Scientist: The target is a SecDF P1 head subdomain domain-containing protein from Hyphomicrobiales, possibly just one domain of it: MRLHFALAIGAWIGAATASVFADPLSLSVTKAQATIDPGTGLPVLNLELTPDSRTAFGVWTSDLVGKQITVSIDGIPVISPVVREPIRAGKLQISGDSSMKQLQDWAQRITEGQSKIAVDLKTD

The starting binder is a nanobody, numbered sequentially along its chain: QVQLQESGGGLVQAGGSLRLSCAASGSDISRSLAGWYRQAPGKQREFVAISHRRTEDYAGSVKGRFTISRDNAKNTVYLQMNSLEPEDTAVYYCNVIKSAAQYWGQGTQVTVSA

Predicted starting complex, target first:
Amino acid sequence: MRLHFALAIGAWIGAATASVFADPLSLSVTKAQATIDPGTGLPVLNLELTPDSRTAFGVWTSDLVGKQITVSIDGIPVISPVVREPIRAGKLQISGDSSMKQLQDWAQRITEGQSKIAVDLKTD
Amino acid sequence: QVQLQESGGGLVQAGGSLRLSCAASGSDISRSLAGWYRQAPGKQREFVAISHRRTEDYAGSVKGRFTISRDNAKNTVYLQMNSLEPEDTAVYYCNVIKSAAQYWGQGTQVTVSA
Repeated sequence: MRLHFALAIGAWIGAATASVFADPLSLSVTKAQATIDPGTGLPVLNLELTPDSRTAFGVWTSDLVGKQITVSIDGIPVISPVVREPIRAGKLQISGDSSMKQLQDWAQRITEGQSKIAVDLKTD
Repeated sequence: QVQLQESGGGLVQAGGSLRLSCAASGSDISRSLAGWYRQAPGKQREFVAISHRRTEDYAGSVKGRFTISRDNAKNTVYLQMNSLEPEDTAVYYCNVIKSAAQYWGQGTQVTVSA
């Protein structure tokens, strides 16, 4: 029972790596629609997730409260919100500086299965 | 690449219990979403249970009767099924999402007789 200096270091490193990481999650969408958000007056892309993706996203975000995530379309980051609470409604809104035309293009491509949506922890 | 092997299915009388196992190989799944789905003949696949590290969720029809759990040292996900009903009869599938890709097991048959 000697110097657990190395054990303490190993335990700290192991605990840190085990507690905070999550795998990327792909999301399947039943409906994508570009609209004007009535509250802000700005163009937004509304996504309605499949029931399976709603359940997965709810559980995935529940373990990530307080963390920043990145939402990507076809591997291109589009927003990076902080998860304030679990997202269980199966709805995701993409807002930003994208034009209505860009959002309509994404809405069409997502609806046709041509574009992929993924979420991941933001690393930086 | 993740490979999934379900086991623990079988025939059981109503009111009985079964424990399903899903052993994963090829990658560590301790940080991955893992879950159970089921499909009865002539029906669409339906959600049963899902787990991510410390958070879990269940279909309403199984809440209070089924429990998902993990043994990360064995890279294995479990489904404890209690108070089984004939309506629970189905092929049960393990699902894991790793690196945004979905992986499925071959399924294990659960049959609950009246």

How does it sit?

Colleague: All structures and binding outcomes here are predictions, with no measurements behind them. In CDR1, Arg31 and Ser32 hydrogen-bond to target Asp23, while Leu33 nestles among target Leu25, Ala56, Val59 and Trp60. CDR2 lies along a target helix, with His52 and Thr55 hydrogen-bonding to its Asp63. CDR3 follows the target loop from Asp23 to Ser26.

Scientist: True or false: R31V, L33Y, T55I and D57E would boost the binder's affinity.

Colleague: False; predicted affinity falls sharply. No reliable pose emerges. Tyrosine may be too bulky for Leu33's hydrophobic site, and isoleucine lacks the hydroxyl that bonds to target Asp63, but neither effect is isolated.

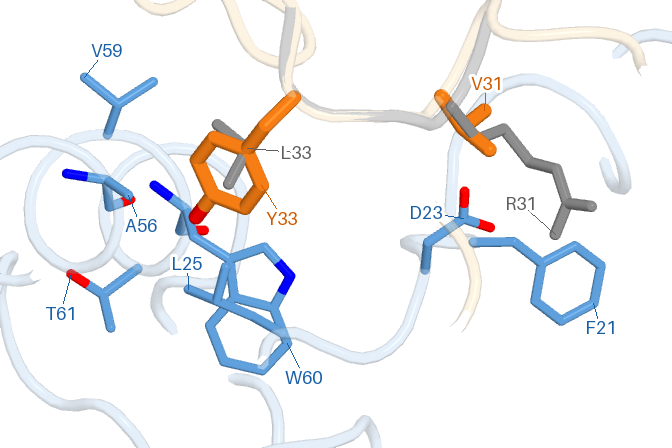
L33Y and R31V overlaid on the earlier pose, with old side chains gray, new ones orange, and target residues including Asp23 and Trp60 blue. Only one of the repeated predictions is pictured each time, with dashes for its possible hydrogen bonds; some don't hold up in repeat predictions, and the text doesn't count them.

Scientist: Does combining R31F, L33A and R54Y hurt or help?

Colleague: It hurts predicted binding badly. The new contacts are uncertain, though alanine would probably leave much of Leu33's hydrophobic site unfilled.

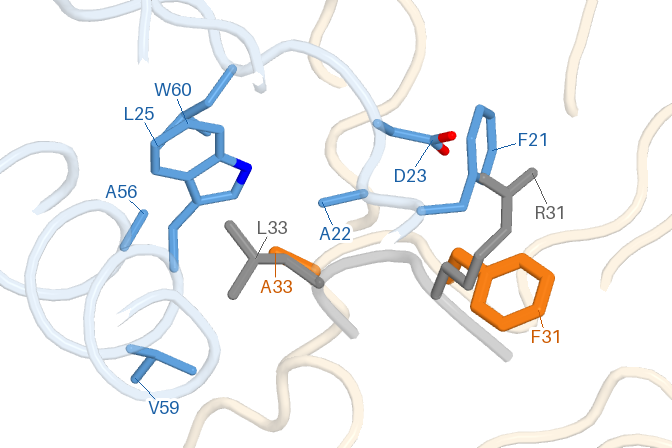
R31F and L33A near target Phe21, Leu25 and Trp60.

Scientist: Would it bind better or worse after I50G and R54S?

Colleague: Far worse, by prediction, and the variant cannot be placed reliably. Binder Arg54 only grazes target Asp63, whereas Ile50 rests against target Ala56 and Val59, so losing the isoleucine seems the likelier cause.

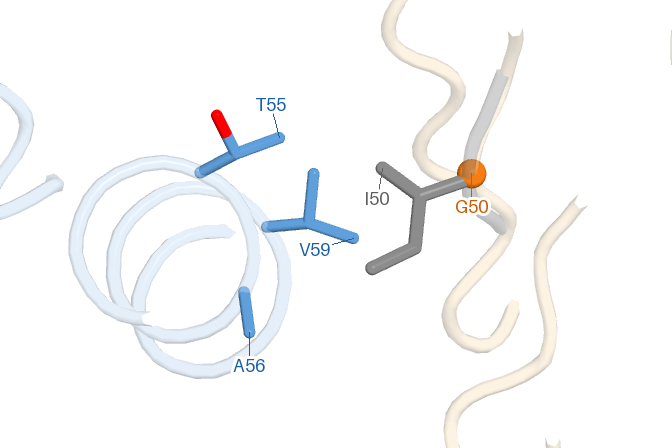
I50G overlaid on the earlier pose, beside target Ala56 and Val59.

Scientist: I only have budget for improvements. Does R53Y with D57S and A100T qualify?

Colleague: It doesn't; predicted binding is flat. Binder position 53 trades hydrogen bonds to the backbone of target Ser19 and Phe21 for contact with Asp63. Binder Thr100 gains packing against target Leu25 but loses the backbone bond to Pro24. These exchanges may cancel.

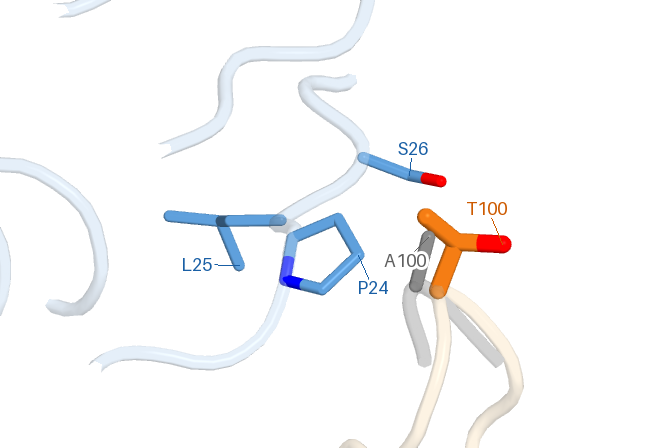
A100T beside target Pro24, Leu25 and Ser26.

Scientist: True or false: T55H with A100N would raise affinity.

Colleague: False; computed affinity goes down. Binder His55 still bonds to target Asp63 but leaves Val59. Binder Asn100 bonds to target Leu25 and Ser26 but loses backbone pairing with Pro24. Its new polar contacts may not repay the cost of shedding water.

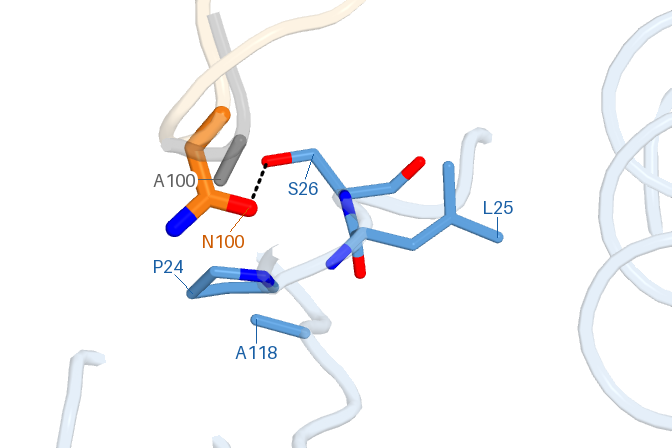
A100N near target Pro24, Leu25 and Ser26.

Scientist: Say whether S99Y with A100I hurts or helps.

Colleague: It hurts, as modelled. Binder Tyr99 reaches target Pro24 and Ala118, but Ile100 retains only packing against target Ser26. The binder's Leu33 and Ile97 also lose hydrophobic contacts, suggesting that the added bulk shifts the interface.

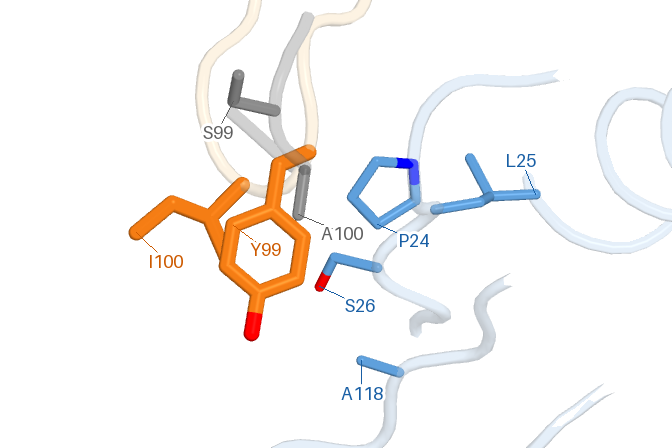
S99Y and A100I near target Pro24, Ser26 and Ala118.

Scientist: Better or worse after T55S and A100L?

Colleague: Better, the prediction says. Binder Ser55 gives up packing but bonds to target Asp63 through both backbone and side chain. Binder Leu100 loses alanine's backbone bonds yet covers target Leu25 as well as Pro24 and Ser26. Either could account for the gain, and both enter the working design.

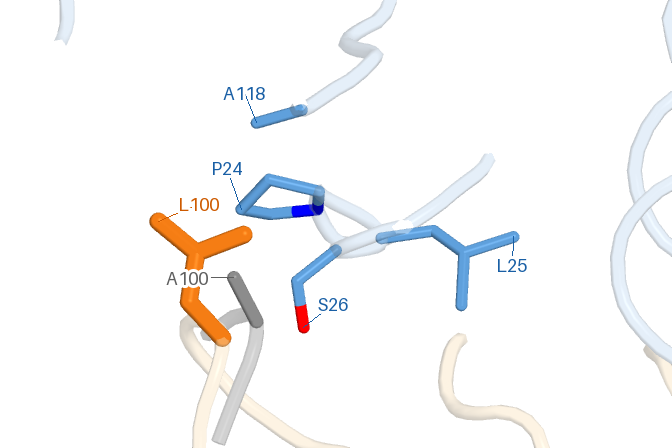
A100L beside target Pro24, Leu25 and Ser26.

Scientist: Does adding R31N, H52Y, S55I and L100A merit my budget?

Colleague: It doesn't; expected binding plunges, with no dependable pose. This removes Ser55's hydroxyl and Leu100's bulk, and tyrosine may fit poorly where His52 meets target Trp60 and Asp63.

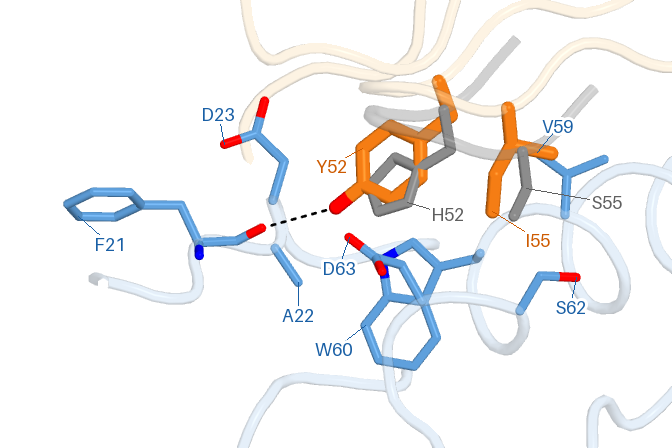
H52Y and S55I near target Val59, Trp60 and Asp63.

Scientist: True or false: I50N, S51L, S55K and L100F would strengthen binding.

Colleague: False; predicted binding is far weaker, and the placement is unresolved. Making Ile50 polar beside target Ala56 could be costly, as could enlarging the other side chains.

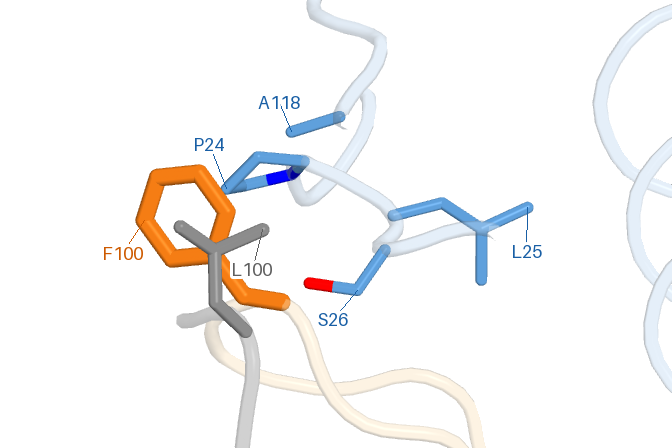
L100F near target Pro24, Leu25 and Ala118.

Scientist: Do R54I, E56T and S99N together hurt or help?

Colleague: They help predicted binding and join the working design. Binder Ile54 keeps its backbone bond to target Asp63 while losing arginine's side-chain bond, and binder positions 56 and 99 remain peripheral. The contacts don't explain this gain.

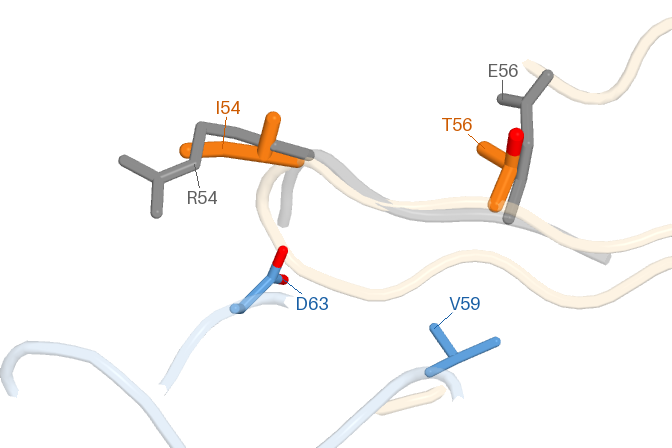
R54I and E56T near target Val59 and Asp63.

Scientist: Would binding be better or worse with R31N, H52Y and I54N?

Colleague: Much worse, as computed. Binder Asn31 loses arginine's bonds to target Ser19 and Val20. Binder Tyr52 packs like histidine but drops the hydrogen bond to target Asp63, while Asn54 keeps its backbone bond. Binder Leu33 also loses target Val59 and Trp60, perhaps because tyrosine crowds that patch.

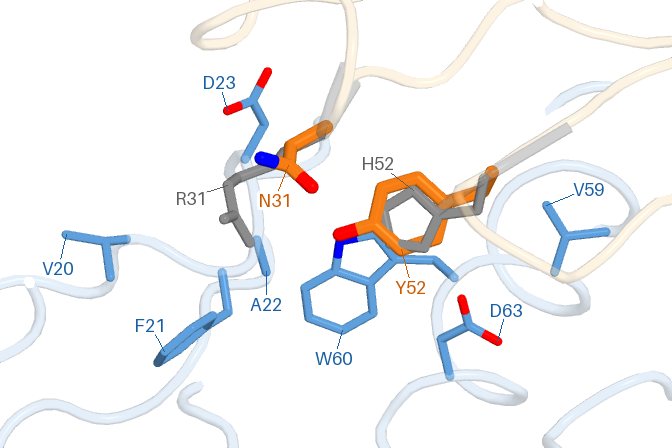
H52Y and R31N near target Asp23, Trp60 and Asp63.

Scientist: Does D28S with R31N, H52G and I97K qualify for funding?

Colleague: It qualifies; predicted binding goes up, making this the working design. Binder Lys97 keeps contact with target Leu25, adds Ala56 and forms a salt bridge with Asp52, which also gains a hydrogen bond from binder Tyr37. That may outweigh the contacts lost with His52, though no substitution is isolated. Binder Asn31 now pairs with the backbone of target Asp23, and binder Ser28 makes no lasting contact.

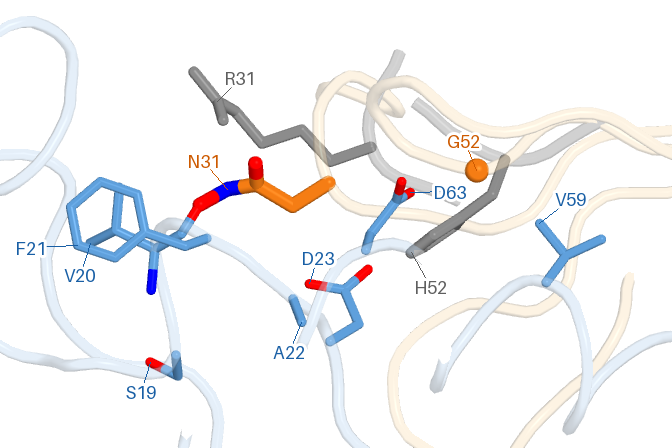
R31N and H52G near target Phe21, Asp23 and Val59.

Scientist: True or false: S55I with N99R would boost affinity.

Colleague: False; modelled affinity drops steeply. Binder Ile55 touches target Ser62 but cannot make serine's side-chain bond to Asp63. Binder Arg99 stays marginal, while Leu100 loses its recovered backbone pairing with target Pro24. Either lost bond could matter.

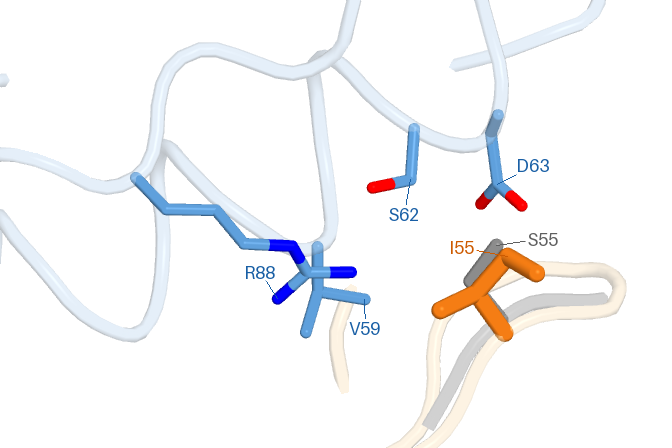
S55I beside target Ser62 and Asp63.

Scientist: Say whether L33Y, R53E and I54L hurt or help.

Colleague: They hurt greatly in the prediction, leaving no trustworthy pose. Tyrosine may again overfill Leu33's site, and glutamate could be repelled by target Asp63.

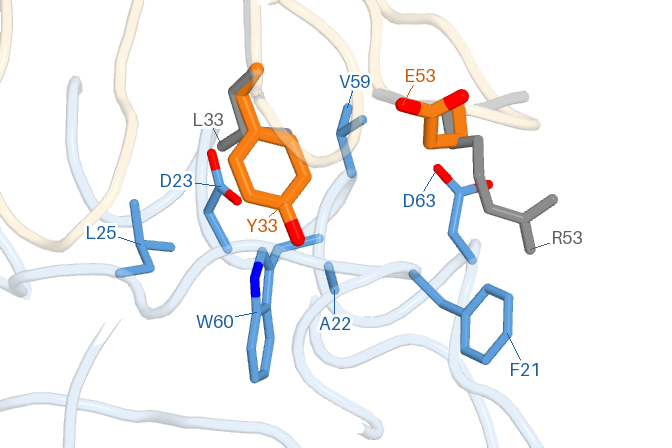
L33Y and R53E overlaid on the earlier pose, near target Trp60 and Asp63.

Scientist: Better or worse after N31R, S32G and L33F?

Colleague: Predicted binding is far worse. Binder positions 31 and 32 lose their hydrogen bonds to target Asp23, and binder Lys98 loses its salt bridge there. Binder Phe33 meets target Val59 and Trp60 but leaves Leu25 and Ala56. Together, the substitutions seem to unseat CDR1.

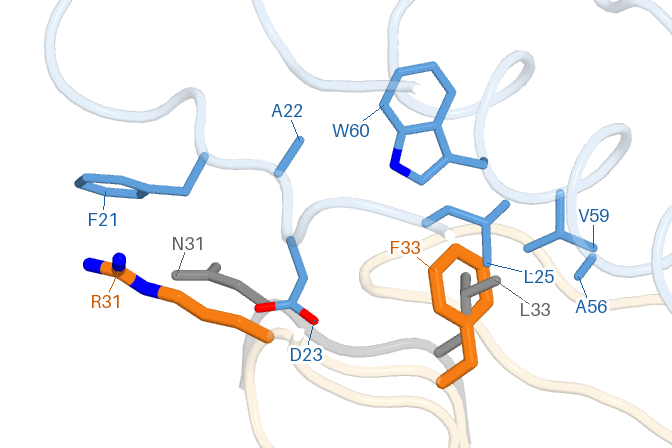
L33F and N31R near target Asp23, Leu25 and Trp60.

Scientist: Is a variant with S51T, G52T, S55D and L100D worth paying for?

Colleague: No; computed binding falls heavily, and its geometry is uncertain. Plausibly, binder Asp55 repels target Asp63, while Asp100 puts a charge where leucine covers target Pro24 and Leu25.

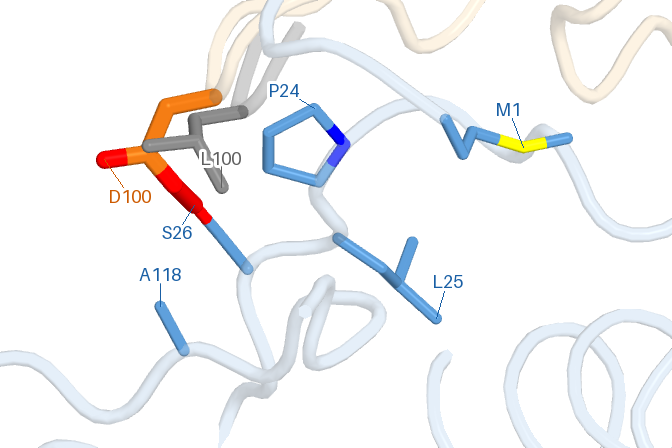
L100D near target Pro24, Leu25 and Ser26.

Scientist: True or false: N31W, L100F and Q102L would increase affinity.

Colleague: False; expected affinity declines. Binder Trp31 adds packing against target Val20, but Phe100, while reaching target Ala118, loses Ser26 and the backbone bond to Pro24. Binder Leu102 has no stable contact, and Tyr37 stops packing against target Asp52. The losses apparently outweigh the added aromatic surface.

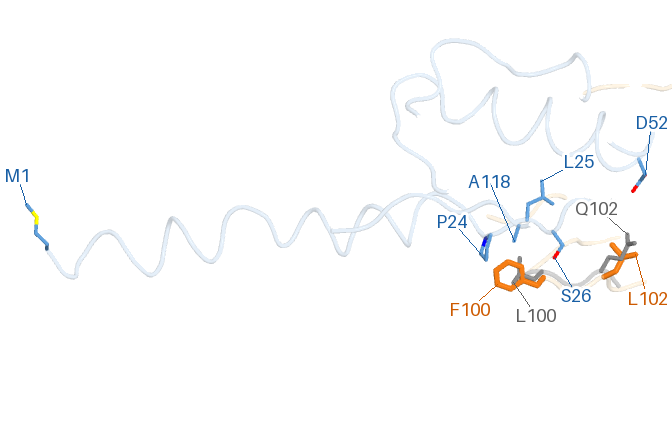
L100F and Q102L near target Pro24, Asp52 and Ala118.

Scientist: Does N31M with I50L hurt or help?

Colleague: Neither; predicted binding is similar, so the working design stands. Binder Met31 adds target Val20 and Ala22 while keeping the backbone bond to Asp23, and binder Leu50 adds target Thr55. The extra packing brings no evident benefit.

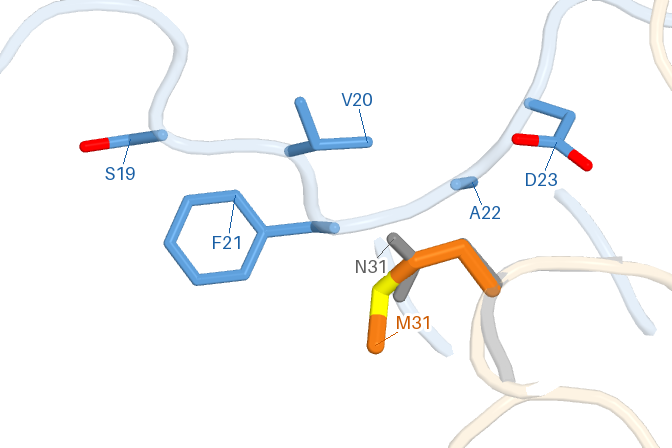
N31M beside target Val20, Phe21, Ala22 and Asp23.

Scientist: Which design comes out best overall?

Colleague: The one carrying D28S, R31N, H52G, R54I, T55S, E56T, I97K, S99N and A100L. It is predicted to bind far better than the start, with a confidently modelled interface: QVQLQESGGGLVQAGGSLRLSCAASGSSISNSLAGWYRQAPGKQREFVAISGRISTDYAGSVKGRFTISRDNAKNTVYLQMNSLEPEDTAVYYCNVKKNLAQYWGQGTQVTVSA

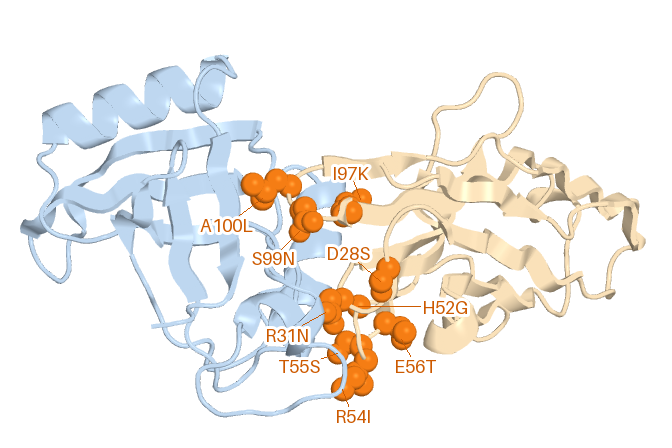
The final complex, with the target pale blue, the binder pale orange and substituted side chains as orange spheres.

Scientist: So what does this target want from a binder?

Colleague: The predictions favor aliphatic packing flanked by polar partners for the target's aspartates. Binder Leu33 covers target Leu25, Ala56 and Trp60; binder Ile50 covers target Ala56 and Val59, with leucine apparently tolerated; and binder Leu100 lies along target Pro24 to Ser26. Framework Phe47 rests on target Thr55.

Target Asp23 takes the binder's position 31 backbone, Ser32 hydroxyl and Lys98 charge. Target Asp52 takes binder Tyr37 and Lys97. Target Asp63 takes the binder backbone from 53 to 55, plus the small hydroxyl side chain of Ser55.

Because the substitutions come in groups, the warnings are inferences. The predictions favor avoiding aromatics or alanine at binder position 33, glycine or asparagine at 50, tyrosine at 52, bulky or charged residues at 55, and phenylalanine or aspartate at 100.